The target was a Lactobacillus HicA family toxin from a type II toxin-antitoxin system, modelled with this sequence: MPMVQYIALDLVKRLKSLGFVEVNIVGDHHIYKNMVNGKRVSVPYCKRKDTLPVGTAHQILRIIKECEKE

The starting binder was a nanobody: QVQLVESGGGLVQPGGSLRLSCVASGFTYDPDYIDNMGWFRQAPGKEREGLSRIGRDDYGTTSYSDSVKGRFTISRDNAKNTVYLQMNSLKPEDTAVYYCARLDTSLYTDPAIFYWGQGTQVTVSS

The two are predicted to dock like this:
């Protein structure tokens, strides 16, 4: 079984470097919005060092990769 | 005293080009913060809209709104604390006040601080 872990903090740092800002928190879902293109992404964590489910992390990474292709 | 000062606006014919500059001063480098510089615009009666952003050299990425992608190019000269917006193929709908902005975001917490320039007018008219 692969030991791939996705830490919320690592993805949040990448989002912030691309101009995303946290605009809301609903439960443990932190909602980030890109200041230029308006894209939104939800990152679920209680603590920033929490691991993310792989499927959730991959959804977030797809948005990140879209923004990095500029 | 932190400050962003735009320049380079003016009157231009459709299809023309302009280059905007934004000089940033009074900002201290903090490795715990990510800075993003960007351009926004606001036409009379409309909401302010984001156009483009650029990260610092160590992040280097750019983003564009769909309305300007392919026509506008953002660039940054960190030695001069300056960000530029090259605007090509200008259209009447690009007429607006253009604002430089800086977004400082902490790597470890969620403070985000926006800084705005006072704006420079761009008018695209026959």
């Amino acid at each position: 079984m692969p030991m791939v872990q996705y830490i919320a903090l690592d993805l949040v740092k990448r989002l912030k470097s691309l101009g995303f800002v946290e605009v809301n928190i609903v439960g443990d879902h932190h909602i980030y919005k890109n200041m230029v293109n308006g894209k939104r992404v939800s990152v679920p964590y209680c603590k920033r060092k929490d691991t993310l489910p792989v499927g959730t992390a991959h959804q977030i990474l797809r948005i990140i990769k879209e923004c990095e292709k500029e | 005293q932190v400050q962003l000062v735009e320049s380079g606006g003016g009157l231009v014919q459709p299809g023309g080009s302009l280059r905007l500059s934004c000089v940033a001063s009074g900002f201290t480098y903090d490795p715990d913060y990510i800075d993003n510089m960007g351009w926004f615009r606001q036409a009379p009666g409309k909401e302010r809209e984001g156009l483009s952003r650029i990260g610092r050299d160590d992040y280097g990425t750019t983003s564009y709104s769909d309305s300007v992608k392919g026509r506008f190019t953002i660039s940054r000269d960190n030695a001069k604390n300056t960000v530029y917006l090259q605007m090509n193929s200008l259209k009447p709908e690009d007429t607006a006040v253009y604002y430089c902005a800086r977004l400082d975001t902490s790597l470890y917490t969620d403070p985000a601080i926006f800084y705005w320039g006072q704006g420079t007018q761009v008018t695209v008219s026959s």

The site spanned helical target residues (Leu9, Lys13, Lys16 to Leu18, Cys67 and Glu68), a strand from Phe20 to Glu22, and the loop residues Gly19, Met35, Val36 and Arg48. Numbering is sequential along each chain and follows no antibody scheme. Every structure, and every gain, loss or lack of effect, was a computed estimate and not a measurement.

All mutations were in the binder. Each variant was built on and compared with the template, the best design up to that point, which at first was the starting nanobody.

## Variant 1: Asn36 and Asp110

This variant had glutamine in place of Asn36 in CDR1 and tyrosine in place of Asp110 in CDR3. Asn36 had hydrogen-bonded to the backbone of target Lys16, while Asp110 had formed a salt bridge with that lysine and rested against target Glu22.

Predicted affinity was lower, and the template was retained. No reliable binding pose emerged. The longer glutamine may have misplaced the hydrogen-bonding amide, although the bulky tyrosine could also have been responsible.

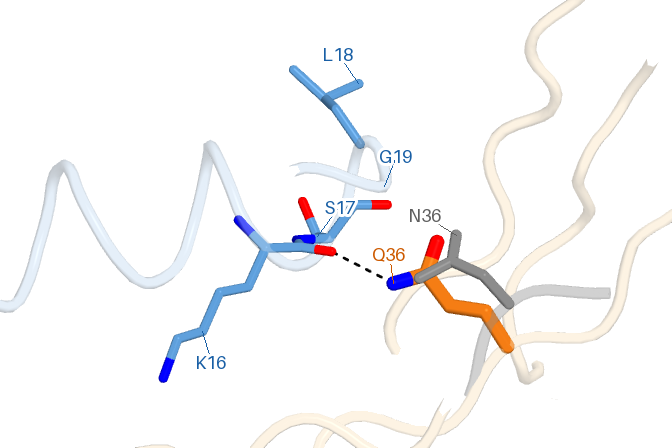
Glutamine (new side chain, orange) in place of Asn36 (old side chain, gray), with target Lys16 to Gly19 (blue). Dashes in these pictures mark polar contacts in a single prediction; some don't hold up in repeat predictions, and the text doesn't count them.

## Variant 2: Pro31 and Tyr108

The mutations were serine in place of Pro31, a CDR1 residue without persistent target contact, and histidine in place of Tyr108 in CDR3. The tyrosine had lain against target Lys13 and made a backbone hydrogen bond to target Arg48.

The pair was computed to be neutral and was not kept. His108 only grazed Arg48. Elsewhere, binder Ile34 reached Lys13 and binder Phe114 left target Val21. The tyrosine's contacts appeared dispensable.

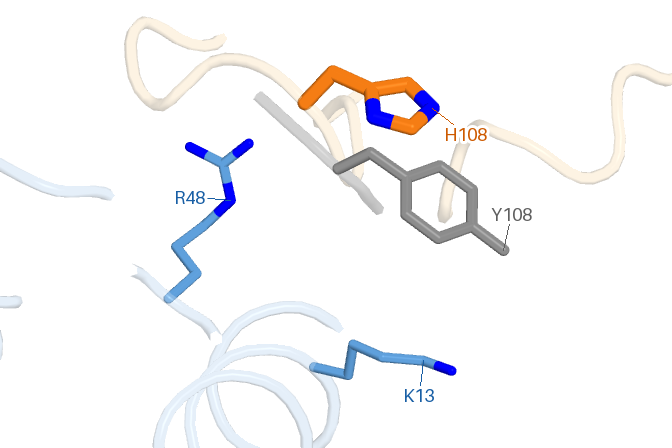
Histidine in place of Tyr108, with target Lys13 and Arg48.

## Variant 3: Thr62 and Leu107

Asparagine in place of Thr62 in CDR2 accompanied aspartate in place of Leu107 in CDR3. Thr62 had brushed target Cys67 and Glu70, and Leu107 had packed against target Lys13.

The variant scored far below the template and could not be placed reliably on the target. Lysine has a long hydrocarbon stem beneath its charge, which aspartate would probably cover less well than leucine. The mutation at position 62 may also have contributed.

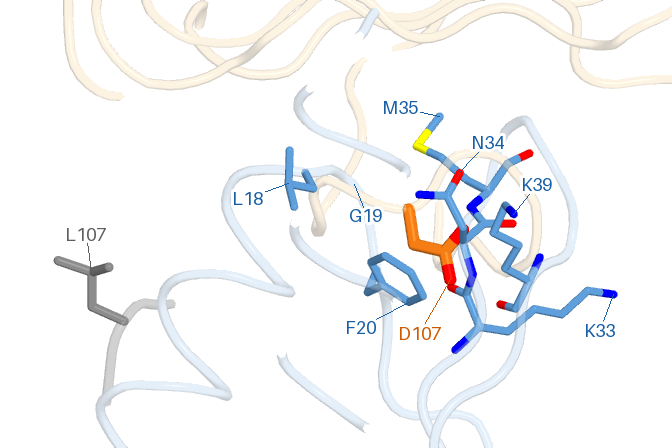
Aspartate in place of Leu107, overlaid on the template's pose, with target Leu18 to Phe20 and Lys33 to Met35.

## Variant 4: Asn36 and Thr62

Here serine stood in place of Asn36, the partner of the target Lys16 backbone, and leucine in place of Thr62, which had lightly touched the target's C-terminal end.

Binding was predicted to be much weaker, so both mutations were dropped. The complex had no dependable model. Serine may have been too short to reach the backbone, but its effect could not be separated from that of the leucine.

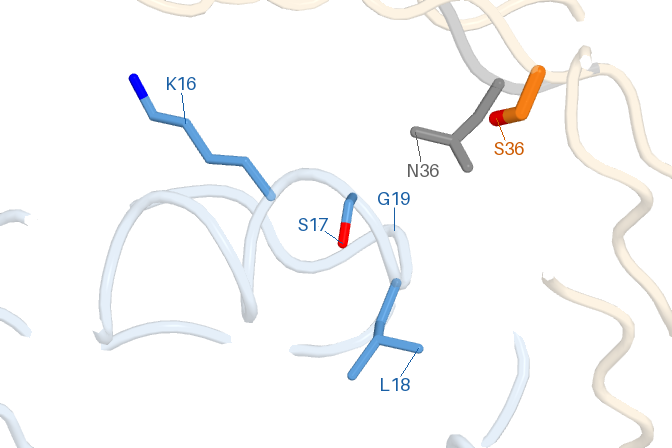
Serine in place of Asn36, with target Lys16 to Gly19.

## Variant 5: Asn36 and Tyr108

Phenylalanine in place of Asn36 was combined with glutamine in place of Tyr108. The asparagine had bonded to the backbone of target Lys16, and the tyrosine had contacted target Lys13 and Arg48.

The combination was computed to be strongly unfavorable, with no trustworthy pose, and the template stood. Phenylalanine is bulky and lacks a hydrogen-bonding group on its side chain. The losses with glutamine, serine and phenylalanine suggested that position 36 suited a short amide, though none was tested alone.

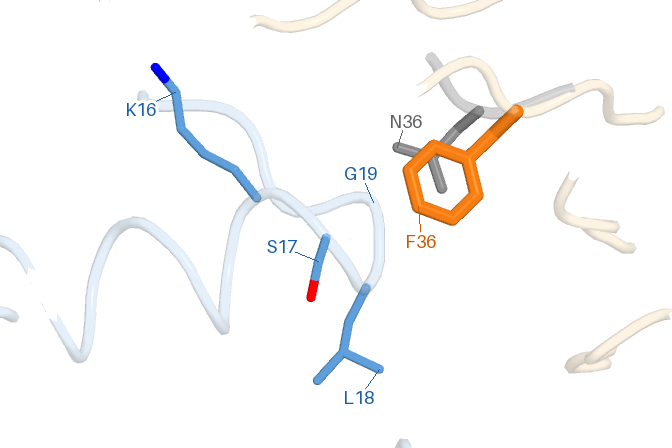
Phenylalanine in place of Asn36, with target Lys16 to Gly19.

## Variant 6: Leu107 and Phe114

CDR3 received isoleucine in place of Leu107 and tryptophan in place of Phe114. The leucine had rested on target Lys13, and the phenylalanine on target Val21 and Met35.

This variant was predicted to bind more tightly and became the template. Ile107 still met Lys13, and Trp114 lay against Met35 without the Val21 contact. The branched isoleucine or the broader indole ring may have fitted its nonpolar partner better, but the contacts did not show which mattered.

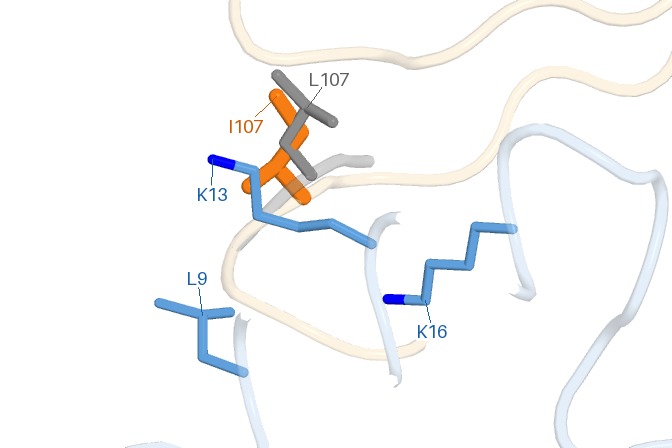
Isoleucine in place of Leu107, with target Leu9, Lys13 and Lys16.

## Variant 7: Ile34 and Ile107

Aspartate was put in place of Ile34 in CDR1, and asparagine in place of Ile107. These isoleucines had leaned on target Lys16 and Lys13, respectively.

Predicted affinity was far lower, the pose was uncertain, and neither mutation was kept. Both put polar groups where hydrocarbon had met a lysine. Nonpolar packing probably mattered more here than a possible charge pair.

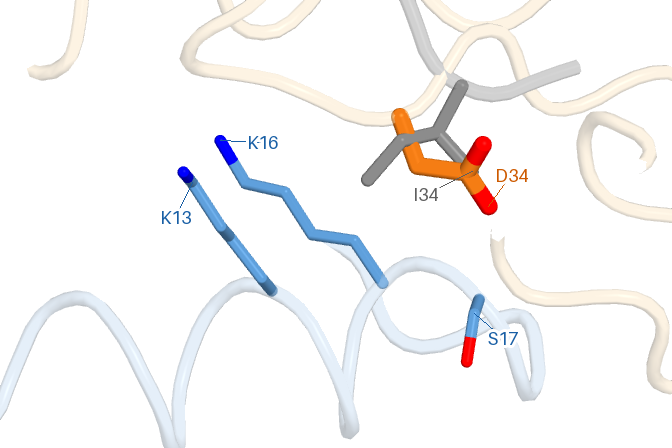
Aspartate in place of Ile34, with target Lys13, Lys16 and Ser17.

## Variant 8: Tyr59 and Trp114

This variant carried lysine in place of Tyr59 in CDR2 and arginine in place of Trp114. Tyr59 had skimmed target Ser17, while Trp114 had covered target Met35.

The mutations were expected to reduce affinity sharply and were discarded. No reliable complex was obtained. A charged arginine would be a poor substitute for an aromatic ring against methionine, making position 114 a plausible but unproven cause.

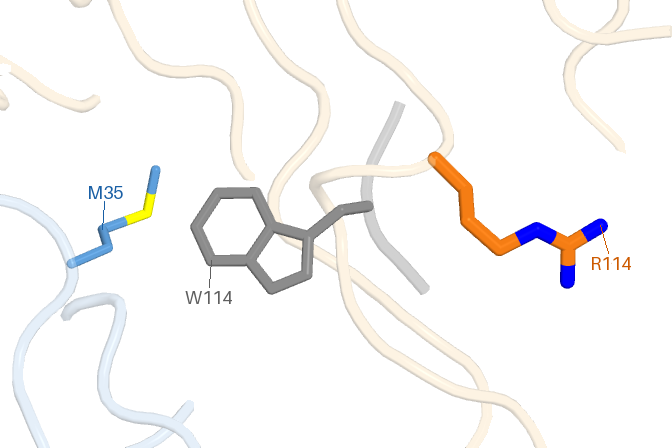
Arginine in place of Trp114, overlaid on the template's pose, with target Met35.

## Variant 9: Tyr59 and Thr62

CDR2 received asparagine in place of Tyr59 and tyrosine in place of Thr62. The old contacts had been faint, with target Ser17 for Tyr59 and target Cys67 and Glu70 for Thr62.

The variant scored far below the template and lacked a well-defined pose. Such light contacts did not explain the loss. Every replacement of Thr62 had accompanied a large predicted decline, hinting that the small threonine supported the local structure.

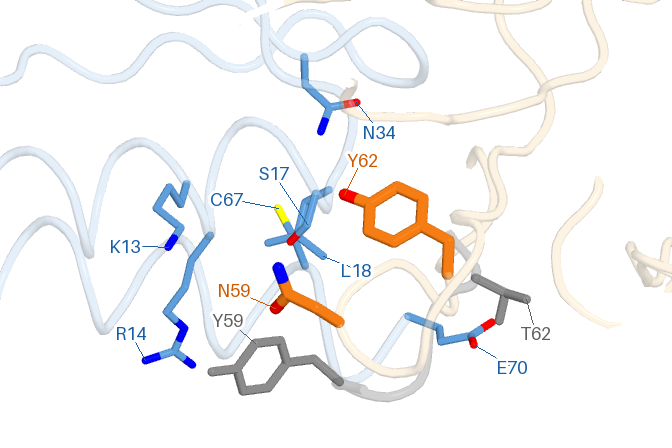
Tyrosine in place of Thr62 and asparagine in place of Tyr59, overlaid on the template's pose, with target residues including Ser17, Cys67 and Glu70.

## Variant 10: Ile34 and Tyr108

Tryptophan in place of Ile34 was paired with glutamate in place of Tyr108. In the template, Ile34 had touched target Lys16, and Tyr108 had made a backbone hydrogen bond to target Arg48.

Much weaker binding was predicted, and the template was unchanged. Without a credible pose, the cause remained uncertain. Tryptophan may have been too large for the space beside Lys16, or the new charge may have interfered.

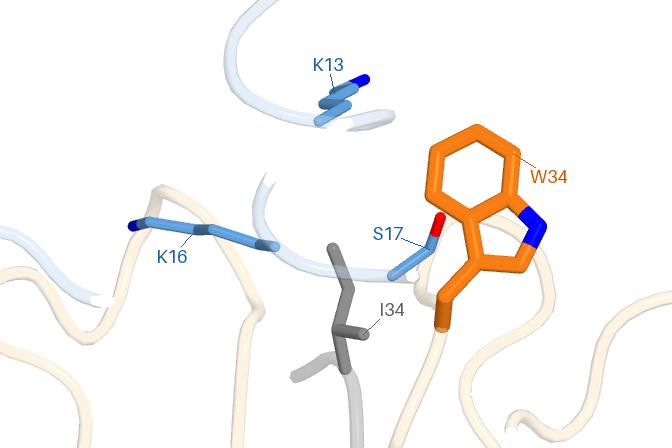
Tryptophan in place of Ile34, with target Lys13, Lys16 and Ser17.

## Variant 11: Tyr108 and Asp110

The mutations were arginine in place of Tyr108 and glutamine in place of Asp110. Tyr108 had bonded to target Arg48. Asp110 had formed salt bridges with target Lys16 and Arg48 while lying against the similarly charged target Glu22.

Predicted affinity was essentially unchanged, and the pair was not adopted. Arg108 scarcely reached Lys16 and Arg48, and Gln110 had no lasting contact. Binder Thr109 lost its bond to Lys16, while binder Thr62, Thr105 and Ile107 gained contacts with target Glu70, Val21 and Arg48, respectively. Those gains, with less repulsion from Glu22, may have offset the lost salt bridges.

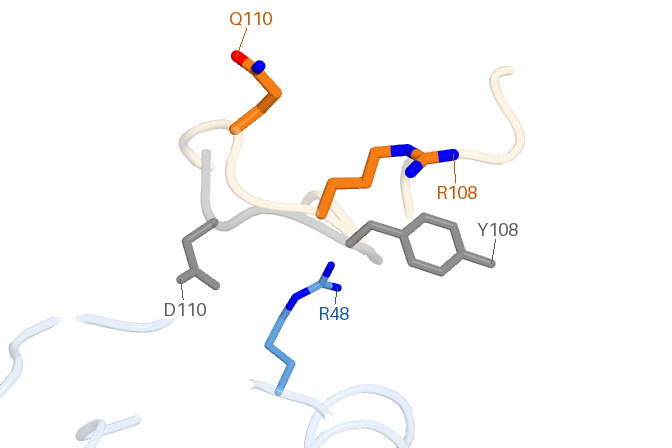
Glutamine in place of Asp110 and arginine in place of Tyr108, with target Arg48 and the template overlaid on the new pose.

## Variant 12: Arg53 and Asp57

In CDR2, aspartate stood in place of Arg53 and glycine in place of Asp57. Arg53 had hydrogen-bonded to the backbone of target Ser17 and Leu18 and packed against target Leu18, Met35 and Val36. Asp57 had made no regular contact.

The pair was computed to be highly unfavorable and was dropped. Its pose was unresolved. Aspartate has neither arginine's reach nor its hydrogen-bond donors, which probably contributed, although glycine might also have loosened the loop.

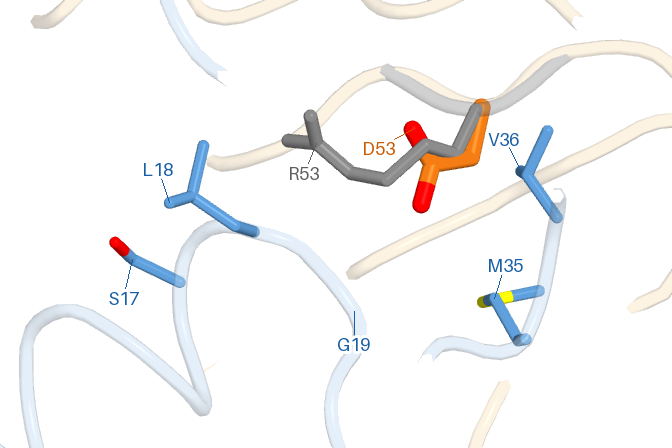
Aspartate in place of Arg53, overlaid on the template's pose, with target Ser17 to Gly19, Met35 and Val36.

## Variant 13: Gly60 and Tyr108

Asparagine in place of Gly60, a CDR2 residue with no consistent target partner, accompanied glutamate in place of Tyr108, which had made a backbone hydrogen bond to target Arg48.

The variant scored about level with the template, which was retained. Glu108 made only glancing contact with target Leu9, Lys13 and Arg48. Because glutamate was tolerated here, tryptophan at position 34 became the likelier cause of the loss in variant 10.

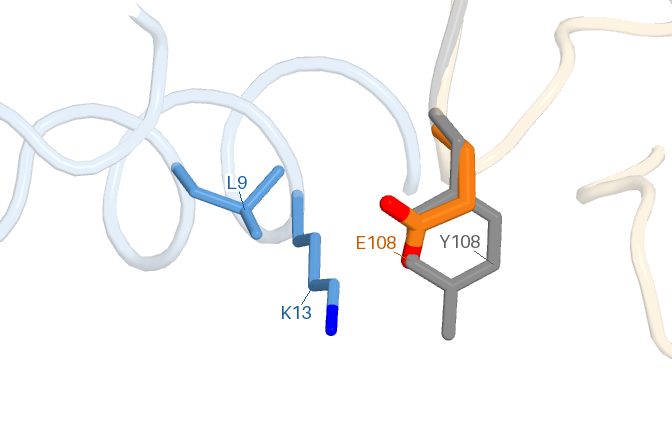
Glutamate in place of Tyr108, with target Leu9 and Lys13.

## Variant 14: Arg56 and Pro111

This variant had leucine in place of Arg56 in CDR2 and lysine in place of Pro111 in CDR3. Neither old residue had touched the target consistently.

Predicted affinity was much higher, and both mutations entered the template. The new residues also lacked persistent contacts. Binder Thr105 gained packing against target Val21, while binder Asp110 lost its salt bridges to target Lys16 and Arg48 and its packing against target Glu22. These changes did not explain the gain, which may have arisen indirectly from altered loop shape.

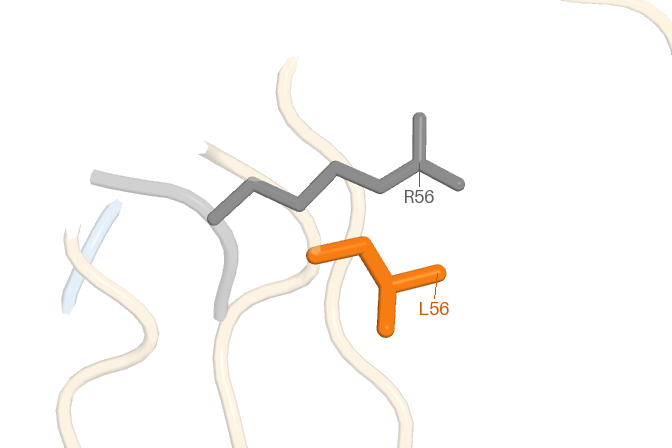
Leucine in place of Arg56, with no target residue near enough to be drawn.

## Variant 15: Asp35 and Tyr59

Tyrosine in place of Asp35 in CDR1 was combined with arginine in place of Tyr59. In this template, neither old residue had a stable partner on the target.

The mutations were expected to enhance affinity and were carried forward. Arg59 formed a salt bridge with target Glu68, whereas Tyr35 made no lasting contact. The long, positive arginine reaching an acidic residue offered the simplest explanation, although an indirect contribution from Tyr35 remained possible.

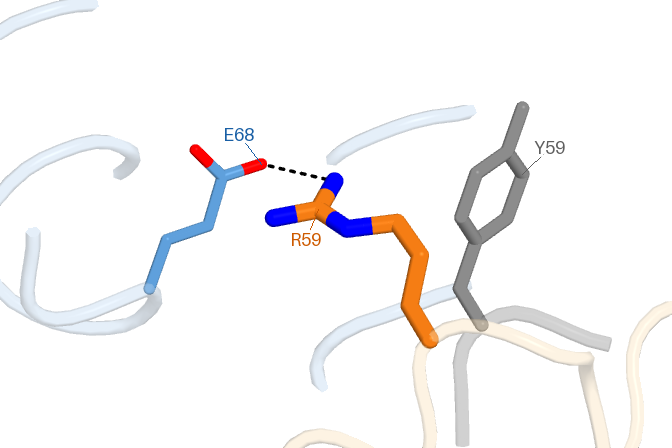
Arginine in place of Tyr59, with target Glu68.

## Variant 16: Thr105 and Ala112

CDR3 received tryptophan in place of Thr105, which had rested on target Lys16, and isoleucine in place of Ala112, which had just reached target Val21.

The computed effect was neutral, leaving the template as it was. Trp105 spread over target Val12, Lys13 and Lys16, while Ile112 brushed Lys16 and Val21. Contacts appeared with target Arg48 and Glu70, but binder Ser106 and Thr109 lost their backbone hydrogen bonds to Lys16, and binder Tyr108 left target Leu9. Gains and losses apparently cancelled.

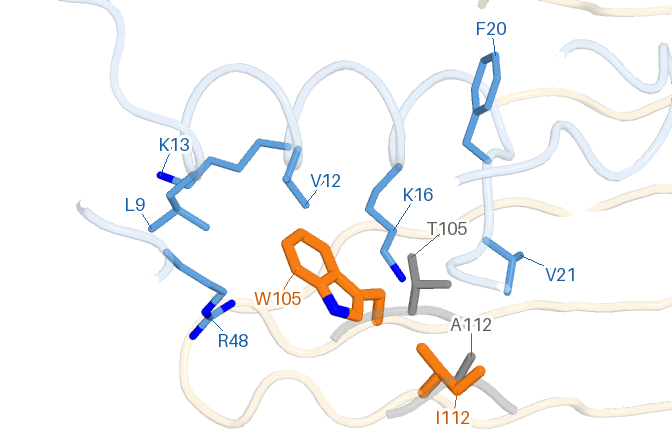
Tryptophan in place of Thr105 and isoleucine in place of Ala112, with target residues including Val12, Lys13, Lys16 and Val21.

## Variant 17: Arg53 and Thr105

The mutations were tryptophan in place of Arg53 and aspartate in place of Thr105. The arginine had engaged target Ser17, Leu18, Met35 and Val36, and the threonine had touched target Lys16.

Binding was predicted to be about as tight, and neither was kept. Trp53 lay against target Gly19 and Val36 and hydrogen-bonded to target Asn34. Binder Asp105 and Asp110 formed salt bridges with Lys16, as binder Lys69 did with target Glu70, while binder Leu103 lost contact with Met35. Another large side chain could apparently serve at position 53, perhaps helped by the added charge pairs.

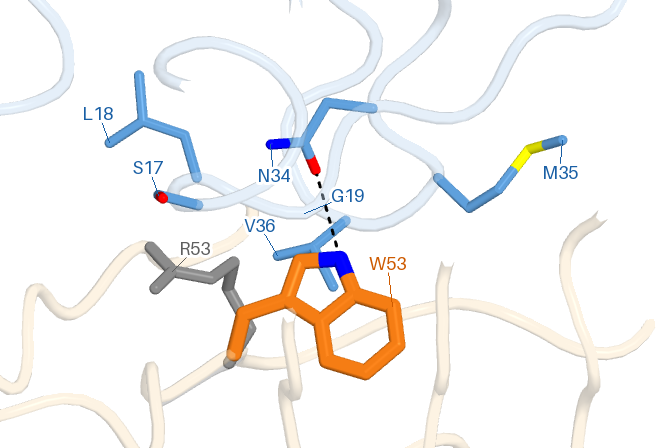
Tryptophan in place of Arg53, with target Ser17 to Gly19 and Asn34 to Val36.

## Variant 18: Ile107 and Ala112

Tyrosine was put in place of Ile107, which had packed against target Lys13, and tryptophan in place of Ala112, which had grazed target Val21.

The variant scored below the template. Tyr107 still met Lys13, Trp112 only brushed target Glu22, and binder Asp110 gained a salt bridge with target Arg48. The contacts gave no clear reason for the decline, though either ring may have been too bulky.

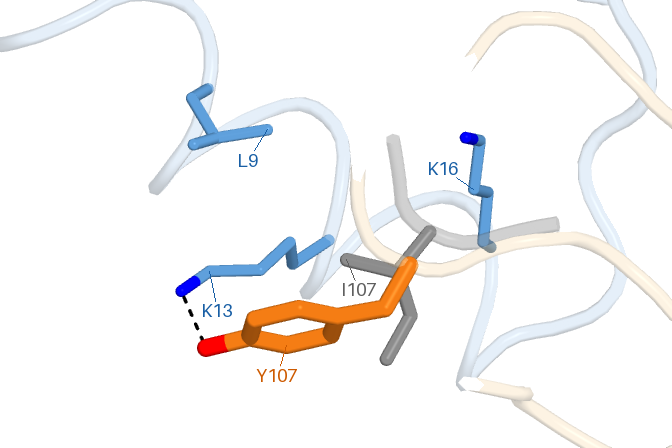
Tyrosine in place of Ile107, with target Leu9, Lys13 and Lys16.

## The resulting design

Variant 15 was the best design overall and was predicted to bind far more tightly than the starting nanobody. It carried Tyr35, Leu56, Arg59, Ile107, Lys111 and Trp114, and its interface was modelled with confidence.

Its sequence was: QVQLVESGGGLVQPGGSLRLSCVASGFTYDPDYIYNMGWFRQAPGKEREGLSRIGLDDRGTTSYSDSVKGRFTISRDNAKNTVYLQMNSLKPEDTAVYYCARLDTSIYTDKAIWYWGQGTQVTVSS

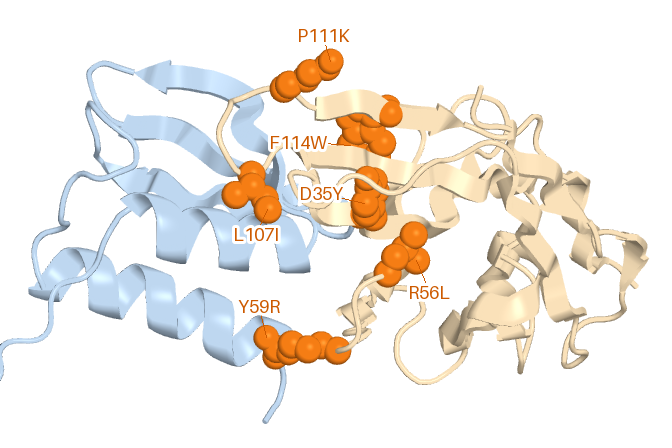
The whole final complex, with the target pale blue, the binder pale orange and side chains that differ from the start as orange spheres.

The predictions favored a binder organized around target Lys16, with Asn36 hydrogen-bonded to its backbone, Ser106 and Thr109 making backbone hydrogen bonds to it, and Thr105 packed alongside. They favored medium-sized aliphatic residues at binder positions 34 and 107, against the helix bearing target Lys13, and nonpolar cover from Leu103 and an aromatic residue at 114 over the patch formed by target Val21 and Met35. Binder position 53 suited a large hydrogen-bond donor, and position 59 an arginine facing target Glu68. Leu56 and Lys111 were favored as a pair despite lacking steady contacts, while position 108 tolerated varied side chains.

The predictions argued against short polar or bulky aromatic residues at binder positions 34 and 107, aspartate at 53, arginine at 114, and replacement of Asn36 or Thr62. Because the mutations came in pairs, each single-position preference remained an inference.